The target was the DUF5318 domain-containing protein from Corynebacterium.

Target sequence: MVEFQGQISHRFARAKTLAAWRANKVKQDTICDADSLLLAAAKFHGVPASTPCPICNKTNLREVLWVYGDELKRAAGSARSLTEIEQFAAAGLTFTVHRVEVCTNCKWNYLLMTAIAAPSYKSDT

Starting minibinder: MLKRKLLSDEEQREAHAYMKKRYGVDLDLFDAELLAYYYGEDAPDEIVLDIFSDKPPEEARRIWRRGLRYYRKYKKDLYRIIRELQ

Predicted starting complex, target first:
């Protein structure tokens, strides 16, 4: 079982960035800068977002879960499914998860949420 | 228009941890409380949809309405914990 702790939302910072872009105070190419690794992760390991891309309005927006932490060793810095994250936690590992949205059309990307994933100690079974 | 400075990541994490432990507030609901804190209880629909633009509009509105109820009930405690963190 996995428990998510210390959650941080970046919704307000995201809204501020998008407002600045709408006001022409930020160039599109500075916020639509997903690199090839992130784009590949979105395509092959991501799940579709429930809303269109906030920049290009196409249905290419995906969400990716990145995992980090010394306990993950070779798995650190990789995109993982929720099932894999649950498996890492079930193995007793504690690590950081980043939920990132990525548009595969225009390369918009944003860190939506961070959390600590940890084993659940309240499970009886 | 923001009426208050955004919390740092650490402040947000600790304030949410407190509200979660004491009142069972999940992250979406806490963001709705912060929306009321930053923009006021009369935040227009446009702002609500903008902040929760990762959600379909009716889900965003549902989260906002619930979070506003929690904010109204617990805002003194929310203000206190934020002040102590700053």
């Amino acid at each position: 079982m996995v428990e998510f702790q210390g959650q941080i939302s970046h919704r307000f910072a995201r809204a501020k960035t998008l407002a600045a872009w709408r006001a022409n105070k930020v160039k599109q190419d500075t916020i639509c800068d997903a690199d090839s690794l992130l784009l590949a992760a979105a395509k092959f390991h991501g799940v579709p977002a429930s809303t269109p891309c906030p920049i290009c309005n196409k249905t290419n927006l995906r969400e990716v879960l990145w995992v980090y932490g010394d306990e993950l060793k070779r798995a650190a810095g990789s995109a993982r499914s929720l099932t894999e994250i649950e498996q890492f936690a079930a193995a007793g590992l504690t690590f950081t998860v980043h939920r990132v949205e990525v548009c595969t059309n225009c390369k918009w990307n944003y860190l939506l949420m961070t959390a600590i994933a940890a084993p659940s100690y309240k499970s009886d079974t | 228009m923001l009426k208050r400075k955004l919390l740092s990541d650490e402040e947000q994490r600790e304030a949410h941890a407190y509200m979660k432990k004491r009142y069972g507030v999940d992250l979406d609901l806490f963001d709705a409380e912060l929306l009321a804190y930053y923009y006021g209880e009369d935040a227009p629909d446009e702002i609500v949809l903008d902040i929760f633009s990762d959600k379909p509009p009716e889900e965003a509105r549902r989260i906002w309405r619930r979070g506003l109820r929690y904010y109204r009930k617990y805002k003194k405690d929310l203000y206190r914990i934020i002040r102590e963190l700053q």

All structures and binding effects described here were computed, not measured.

The first step was Leu35Gln, in the binder's second helix, where leucine packed against the target's Phe12. Computationally, the variant bound comparably to the starting design, which remained the baseline. Glutamine still touched Phe12, probably because its methylene groups could stand in for part of the leucine.

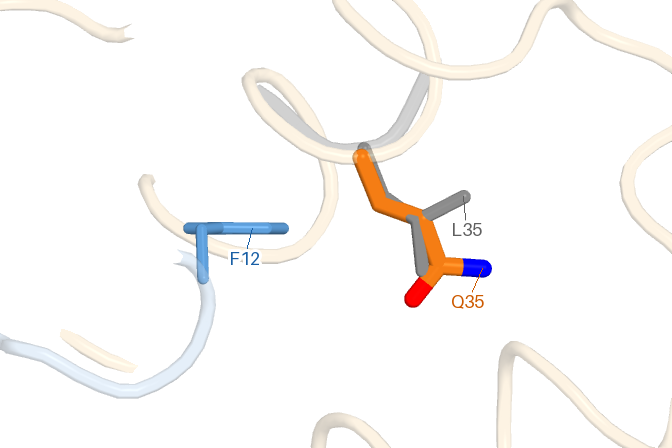
Leu35Gln beside the target's Phe12, with the old side chain in gray, the new one in orange and target residues in blue. The close-ups each come from a single predicted structure, whose polar contacts are dashed; only those that persist from model to model count as bonds in the text.

Tyr38Pro, a turn along the same helix, replaced another neighbor of the target's Phe12. The predicted effect on binding was a large reduction, and no reliable complex emerged. Proline lacks both the aromatic ring and the backbone NH that a helix relies on, so it may have cost packing and local structure together.

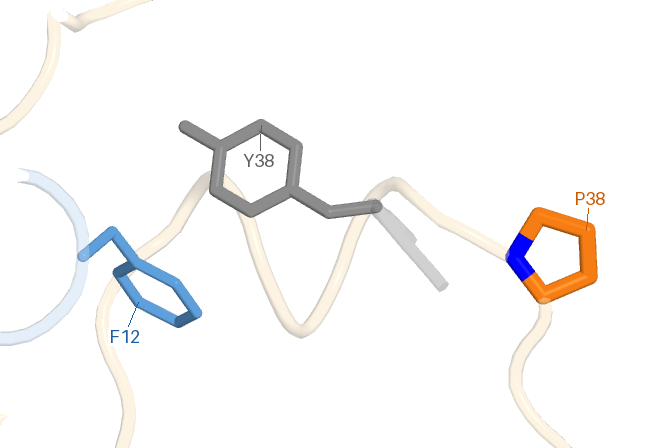
Tyr38Pro laid onto the earlier pose, near the target's Phe12.

In the binder's third helix, Phe52Gln removed a ring that lay against the target's Arg11. Predicted binding held, and the baseline stayed put. Glutamine only grazed Arg11, while new contacts appeared elsewhere, including a salt bridge from the binder's Glu46 to the target's Arg22. The ring seemed dispensable, at least with a neutral amide in its place.

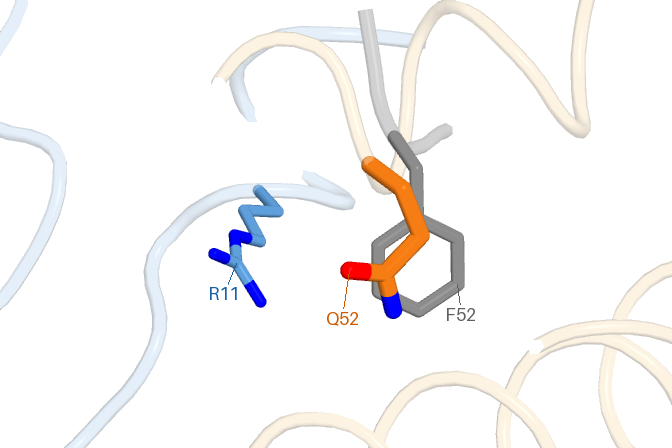
Phe52Gln next to the target's Arg11.

Next door, Ile51Arg changed a binder residue that touched both Arg11 and Phe12 of the target. The consequence was greatly weakened binding in the model, with no trustworthy placement of the binder. A long, positive side chain was probably a poor fit for a hydrophobic spot right beside a target arginine.

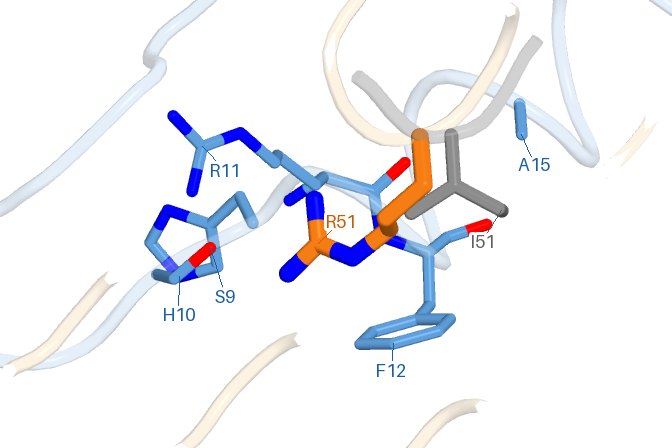
Ile51Arg overlaid on the earlier pose, with target residues Ser9, His10, Arg11, Phe12 and Ala15.

The next step paired Leu34Tyr with Pro56Val. The binder's Leu34 packed on the target's Phe12, while Pro56, in the loop after the third helix, brushed the target's Ser50. The computed effect on binding was strongly unfavorable, and the docking became uncertain. Tyrosine may have crowded Phe12, or losing proline may have loosened the loop; the pair left this open.

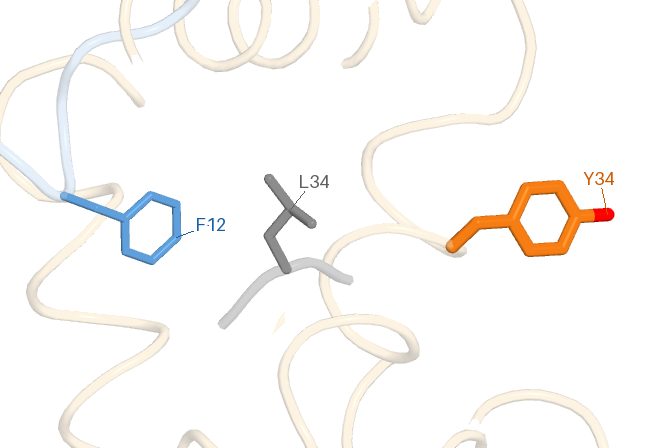
Leu34Tyr placed on the earlier pose, beside the target's Phe12.

Phe52Lys returned to the binder ring that rested on the target's Arg11. In the prediction, this variant bound far less well than the baseline and found no convincing orientation. Since glutamine had been tolerated, loss of the ring alone was an unlikely cause. Repulsion between lysine and the arginine was more plausible.

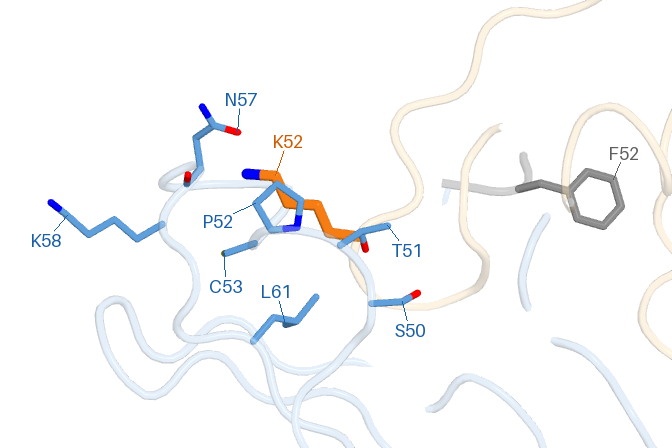
Phe52Lys overlaid on the earlier pose, among target residues including Ser50, Thr51, Asn57 and Lys58.

Arg13Glu and Leu35Asp came together. Arg13, in the binder's first helix, lay against the target's Gly6 and Ile8, and Leu35 against its Phe12. The modelled effect was a steep reduction in binding, without a dependable complex. Both edits put a carboxylate against a nonpolar surface, where shedding water is costly, and either could have been responsible.

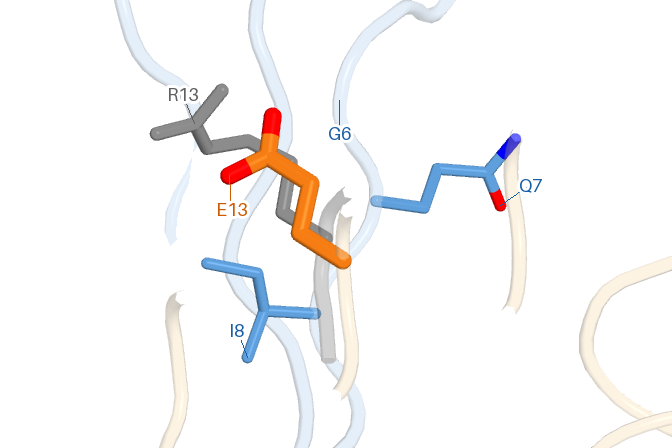
Arg13Glu with the target's Gly6, Gln7 and Ile8.

Arg13Gln was then combined with Phe52Asp, altering the binder's contacts with the target's Gly6 and Ile8 on one side and Arg11 on the other. Predicted binding worsened sharply, and the binder had no well-defined position. Aspartate might have been expected to suit an arginine, but it is short and favors helices poorly. The edit at position 13 could equally have done the damage.

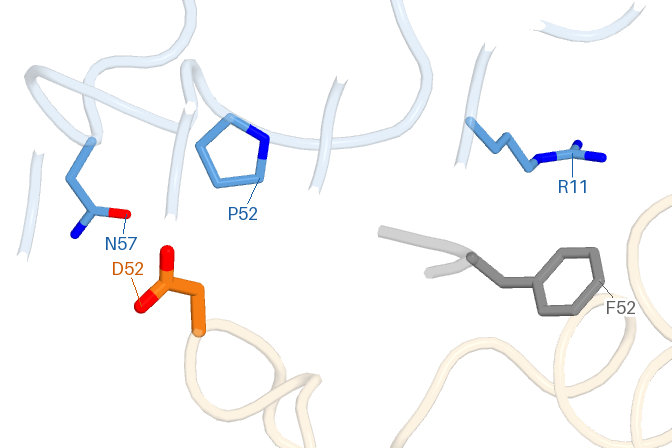
Phe52Asp superimposed on the earlier pose, with the target's Arg11, Pro52 and Asn57.

Leu34Phe and Ile51Met exchanged two hydrophobic binder residues that flanked the target's Phe12, with Ile51 also reaching Arg11. The result was weaker computed binding. Both new side chains still met Phe12, but methionine missed Arg11, and the binder's Asp31 lost its packing on Phe12. Shape apparently mattered here as well as hydrophobicity, although neither edit could be singled out.

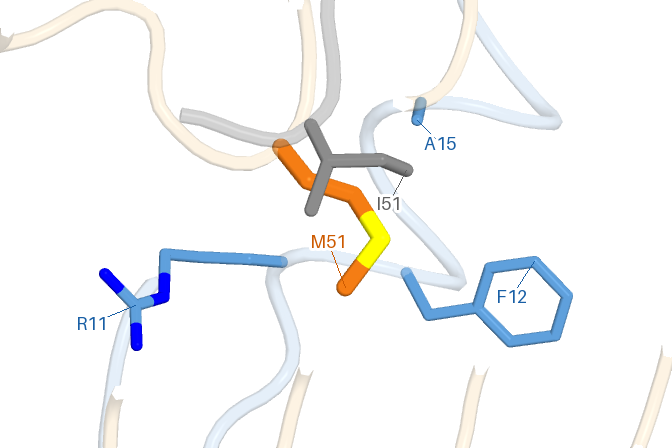
Ile51Met beside the target's Arg11, Phe12 and Ala15.

Asp9Ser and Leu27Ser followed. In the binder's first helix, Asp9 packed on the target's Ile8 and hydrogen-bonded to His10; in the second, Leu27 covered the target's Gln7 and Ser9. The predicted effect on binding was heavily unfavorable. The binder's new Ser9 hardly reached Ile8 and made no bond to His10, and Ser27 kept only Gln7. Together, the small side chains probably left this target loop too thinly covered.

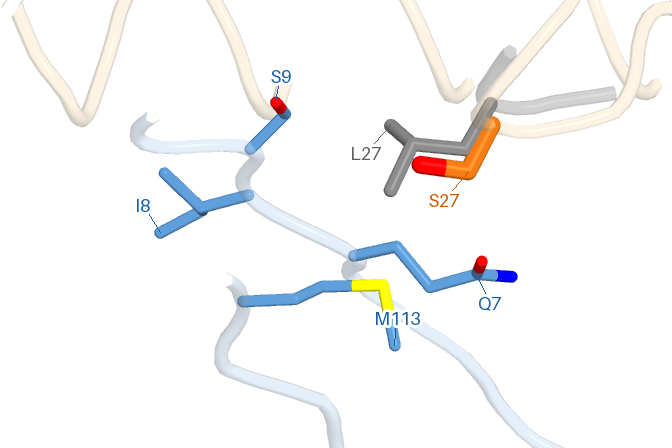
Leu27Ser with the target's Gln7, Ile8, Ser9 and Met113.

Asp54Glu and Lys55Asp altered the loop after the binder's third helix. Asp54 formed a salt bridge with the target's Arg11 and a backbone hydrogen bond with Ser50, while Lys55 held a like charge near Arg11. Computationally, the variant bound much worse than the baseline, with no credible arrangement of the chains. Charge alone would have suggested a gain, so the contacts offered no clear explanation.

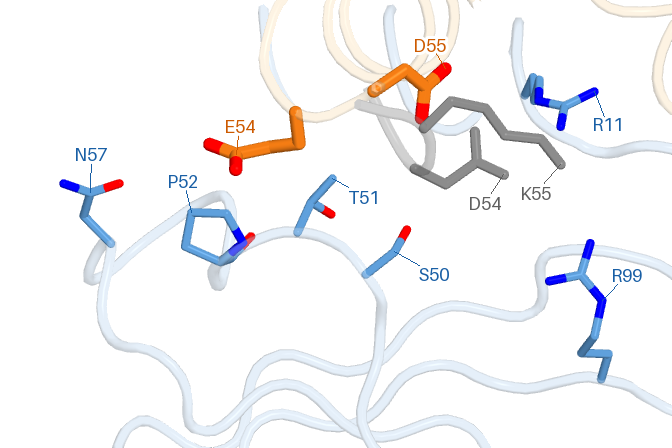
Asp54Glu and Lys55Asp laid onto the earlier pose, with target residues including Arg11, Ser50 and Arg99.

Ile51Ala trimmed the binder side chain that touched the target's Arg11 and Phe12. The effect was a large drop in predicted binding. Alanine still contacted Phe12 and made a backbone hydrogen bond to Arg11, but the binder's Tyr39 lost touch with Phe12. A lone methyl group was probably too little to fill the space beside the ring.

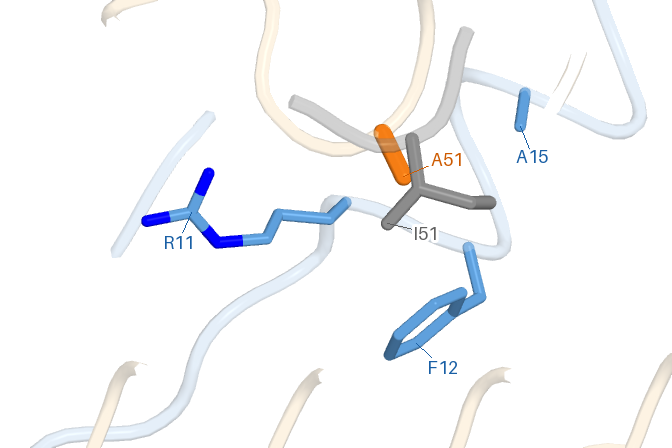
Ile51Ala near the target's Arg11, Phe12 and Ala15.

Gln12Thr arrived with Phe52Val. The binder's Gln12 packed on the target's Ile8 and Ser9 and hydrogen-bonded to the Ser9 backbone, while Phe52 lay on Arg11. Modelled binding worsened greatly, leaving the complex unresolved. Threonine may have been too short to make that bond, and both replacements were beta-branched, which tends to disfavor helices. Their shares could not be separated.

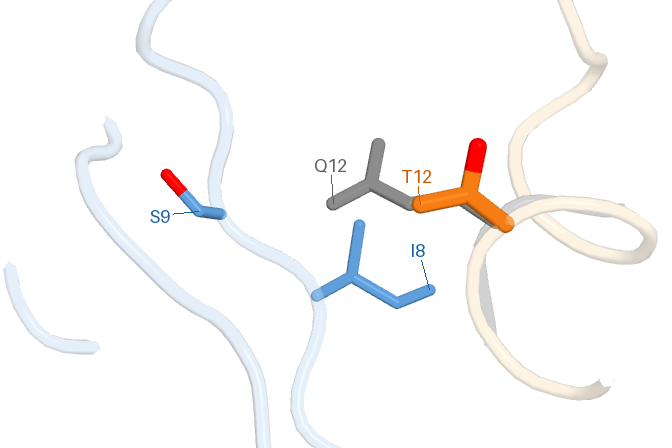
Gln12Thr with the target's Ile8 and Ser9.

Leu35Glu revisited the binder leucine against the target's Phe12. The predicted consequence was severely weakened binding, with no reliable docking. Glutamate has almost the same shape as the tolerated glutamine, which pointed to negative charge beside the ring as the problem. That also fitted the earlier pair containing Leu35Asp.

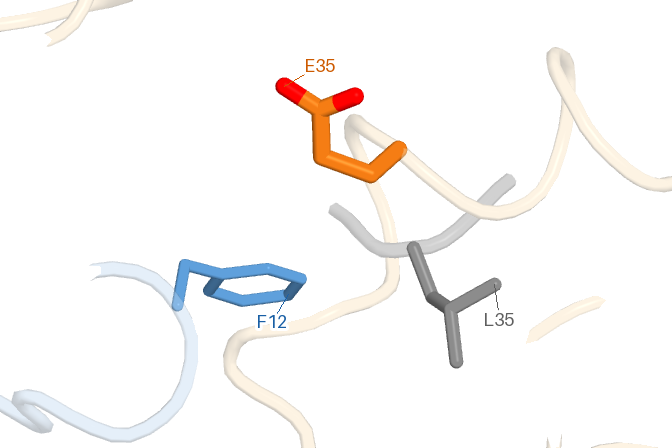
Leu35Glu overlaid on the earlier pose, beside the target's Phe12.

Asp50Gln, in the binder's third helix, removed a salt bridge to the target's Arg22. The computed effect on binding was favorable, and this variant became the baseline. Glutamine lightly touched the target's Arg14, Ala15, Leu18 and Arg22. Elsewhere, the binder's Leu27 reached the target's Met113 and Asp54 paired with Arg99, while backbone bonds to the target's Ser50 and Thr51 disappeared. Those shifts had also accompanied the neutral Leu35Gln, so the likelier benefit was an uncharged side chain against a partly hydrophobic helix face.

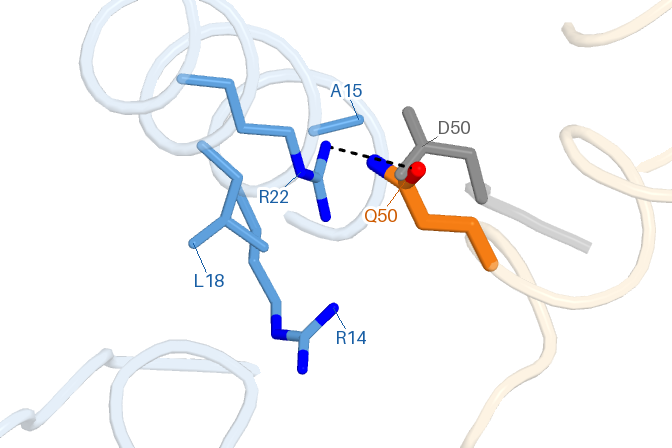
Asp50Gln facing the target's Arg14, Ala15, Leu18 and Arg22.

On that baseline, Asp9Pro replaced the binder residue that touched the target's Ile8 and hydrogen-bonded to His10. The variant was predicted to bind about as well, and the edit was not kept. Proline retained the Ile8 contact without the hydrogen bond, suggesting that the bond mattered little. Lying near the start of the helix probably made proline easier to accommodate.

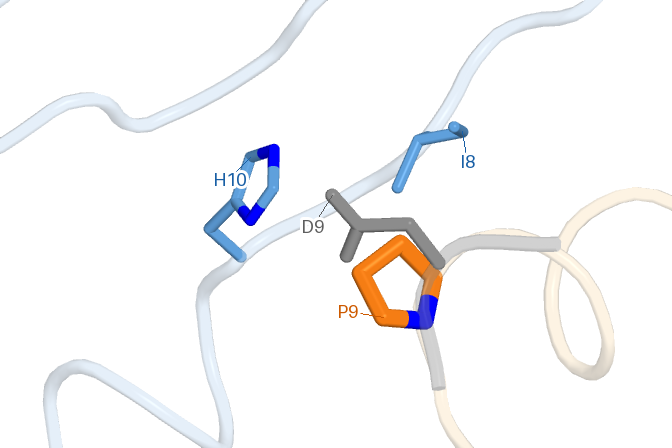
Asp9Pro beside the target's Ile8 and His10.

Arg13Lys was paired with Lys55Leu. The binder's Arg13 now packed only on the target's Ile8, and Lys55 still sat near the target's Arg11. The effect on predicted binding was an improvement, and both edits joined the baseline. Lys13 touched Gly6 and Ile8, while Leu55 skimmed Arg11 and Thr51. The binder's His16 gained packing on the target's Gln7, and Lys20 hydrogen-bonded to its Phe4 backbone, although Leu6 and Tyr39 left Phe12 and Asp9 let go of His10. Relieved repulsion or a better-seated first helix could each have helped.

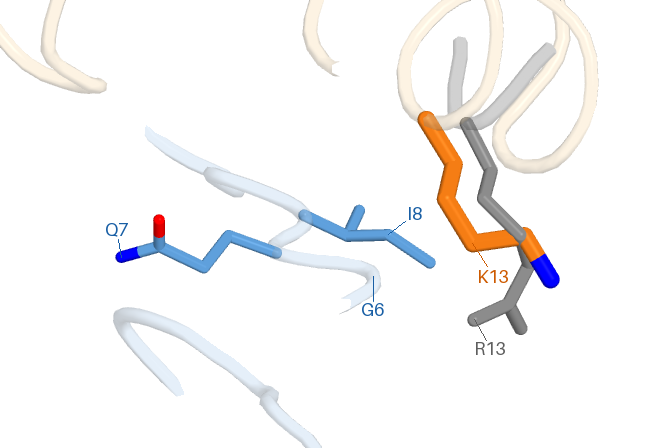
Arg13Lys with the target's Gly6, Gln7 and Ile8.

Asp9Asn and Ile51Val changed binder residues that by now touched only the target's Ile8 and Phe12, respectively. Computed binding held, and the baseline was unchanged. Both contacts survived. Valine, branched and hydrophobic like isoleucine, apparently supplied enough bulk where alanine had fallen short on the starting design.

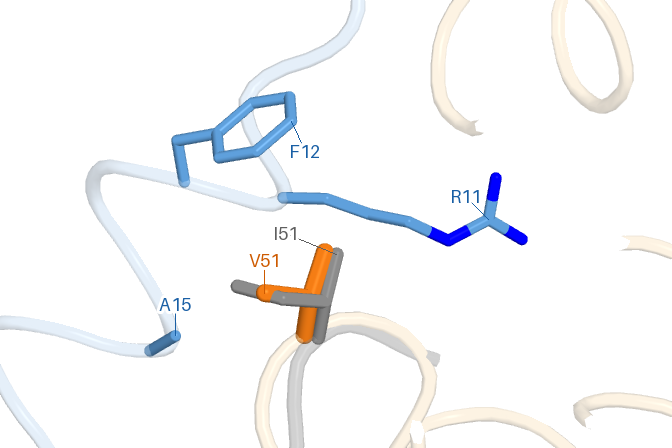
Ile51Val near the target's Arg11, Phe12 and Ala15.

Asp28Met and Asp31Ile replaced two acids in the binder's second helix. Both formed salt bridges with the target's Arg11, and Asp31 also hydrogen-bonded to Ser9 and packed on Phe12. The consequence was much weaker predicted binding, with no dependable model of the complex. Hydrophobic side chains could not replace those polar bonds and probably left Arg11 short of partners, though neither aspartate was tested alone.

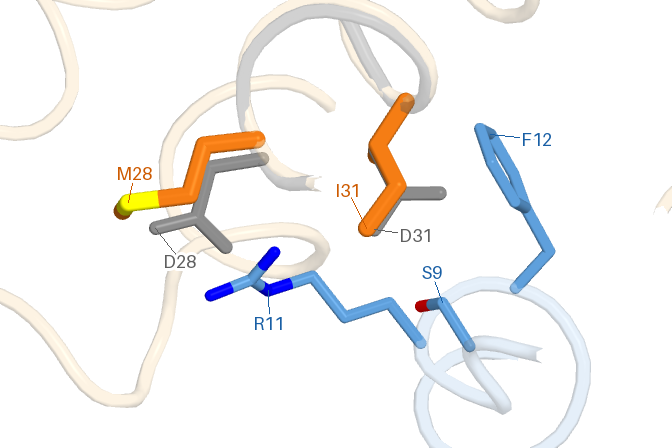
Asp28Met and Asp31Ile laid onto the earlier pose, with the target's Ser9, Arg11 and Phe12.

The best design carried Arg13Lys, Asp50Gln and Lys55Leu. It was predicted to bind far better than the starting design, with a confidently modelled interface.

Final sequence: MLKRKLLSDEEQKEAHAYMKKRYGVDLDLFDAELLAYYYGEDAPDEIVLQIFSDLPPEEARRIWRRGLRYYRKYKKDLYRIIRELQ

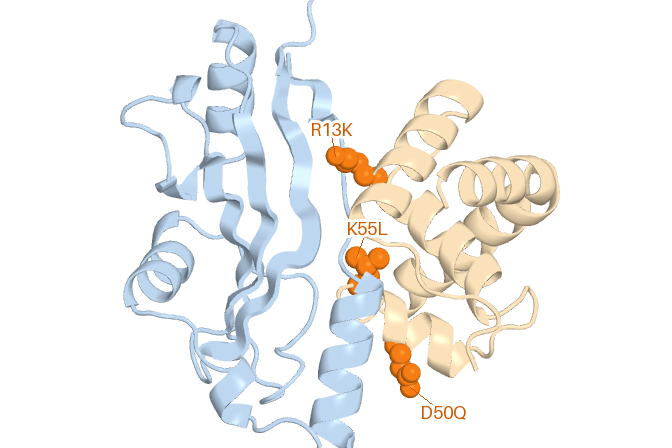
The final complex, with the target in pale blue, the binder in pale orange and the changed side chains as orange spheres.

The predictions favored a binder built around the target's Arg11 and Phe12. Phe12 wanted a fitted hydrophobic surround from the binder's Leu34, Leu35, Tyr38 and Ile51, with glutamine tolerated at 35 and valine apparently sufficient at 51. Arg11 was best served by aspartates at binder positions 28, 31 and 54, with phenylalanine or glutamine at 52 and, in the best design, uncharged leucine at 55.

Along the target's loop from Gly6 to Ser9, the models favored side chains long enough to pack or reach the backbone, as the binder's Gln12, Lys13 and Leu27 did, while position 9 was more forgiving. At binder position 50, neutral glutamine was preferred to a salt-bridging aspartate. The things to avoid were negative charge at 35, proline at 38, alanine or arginine at 51, lysine at 52 and, less certainly, larger rings at 34 or loss of the acids facing Arg11.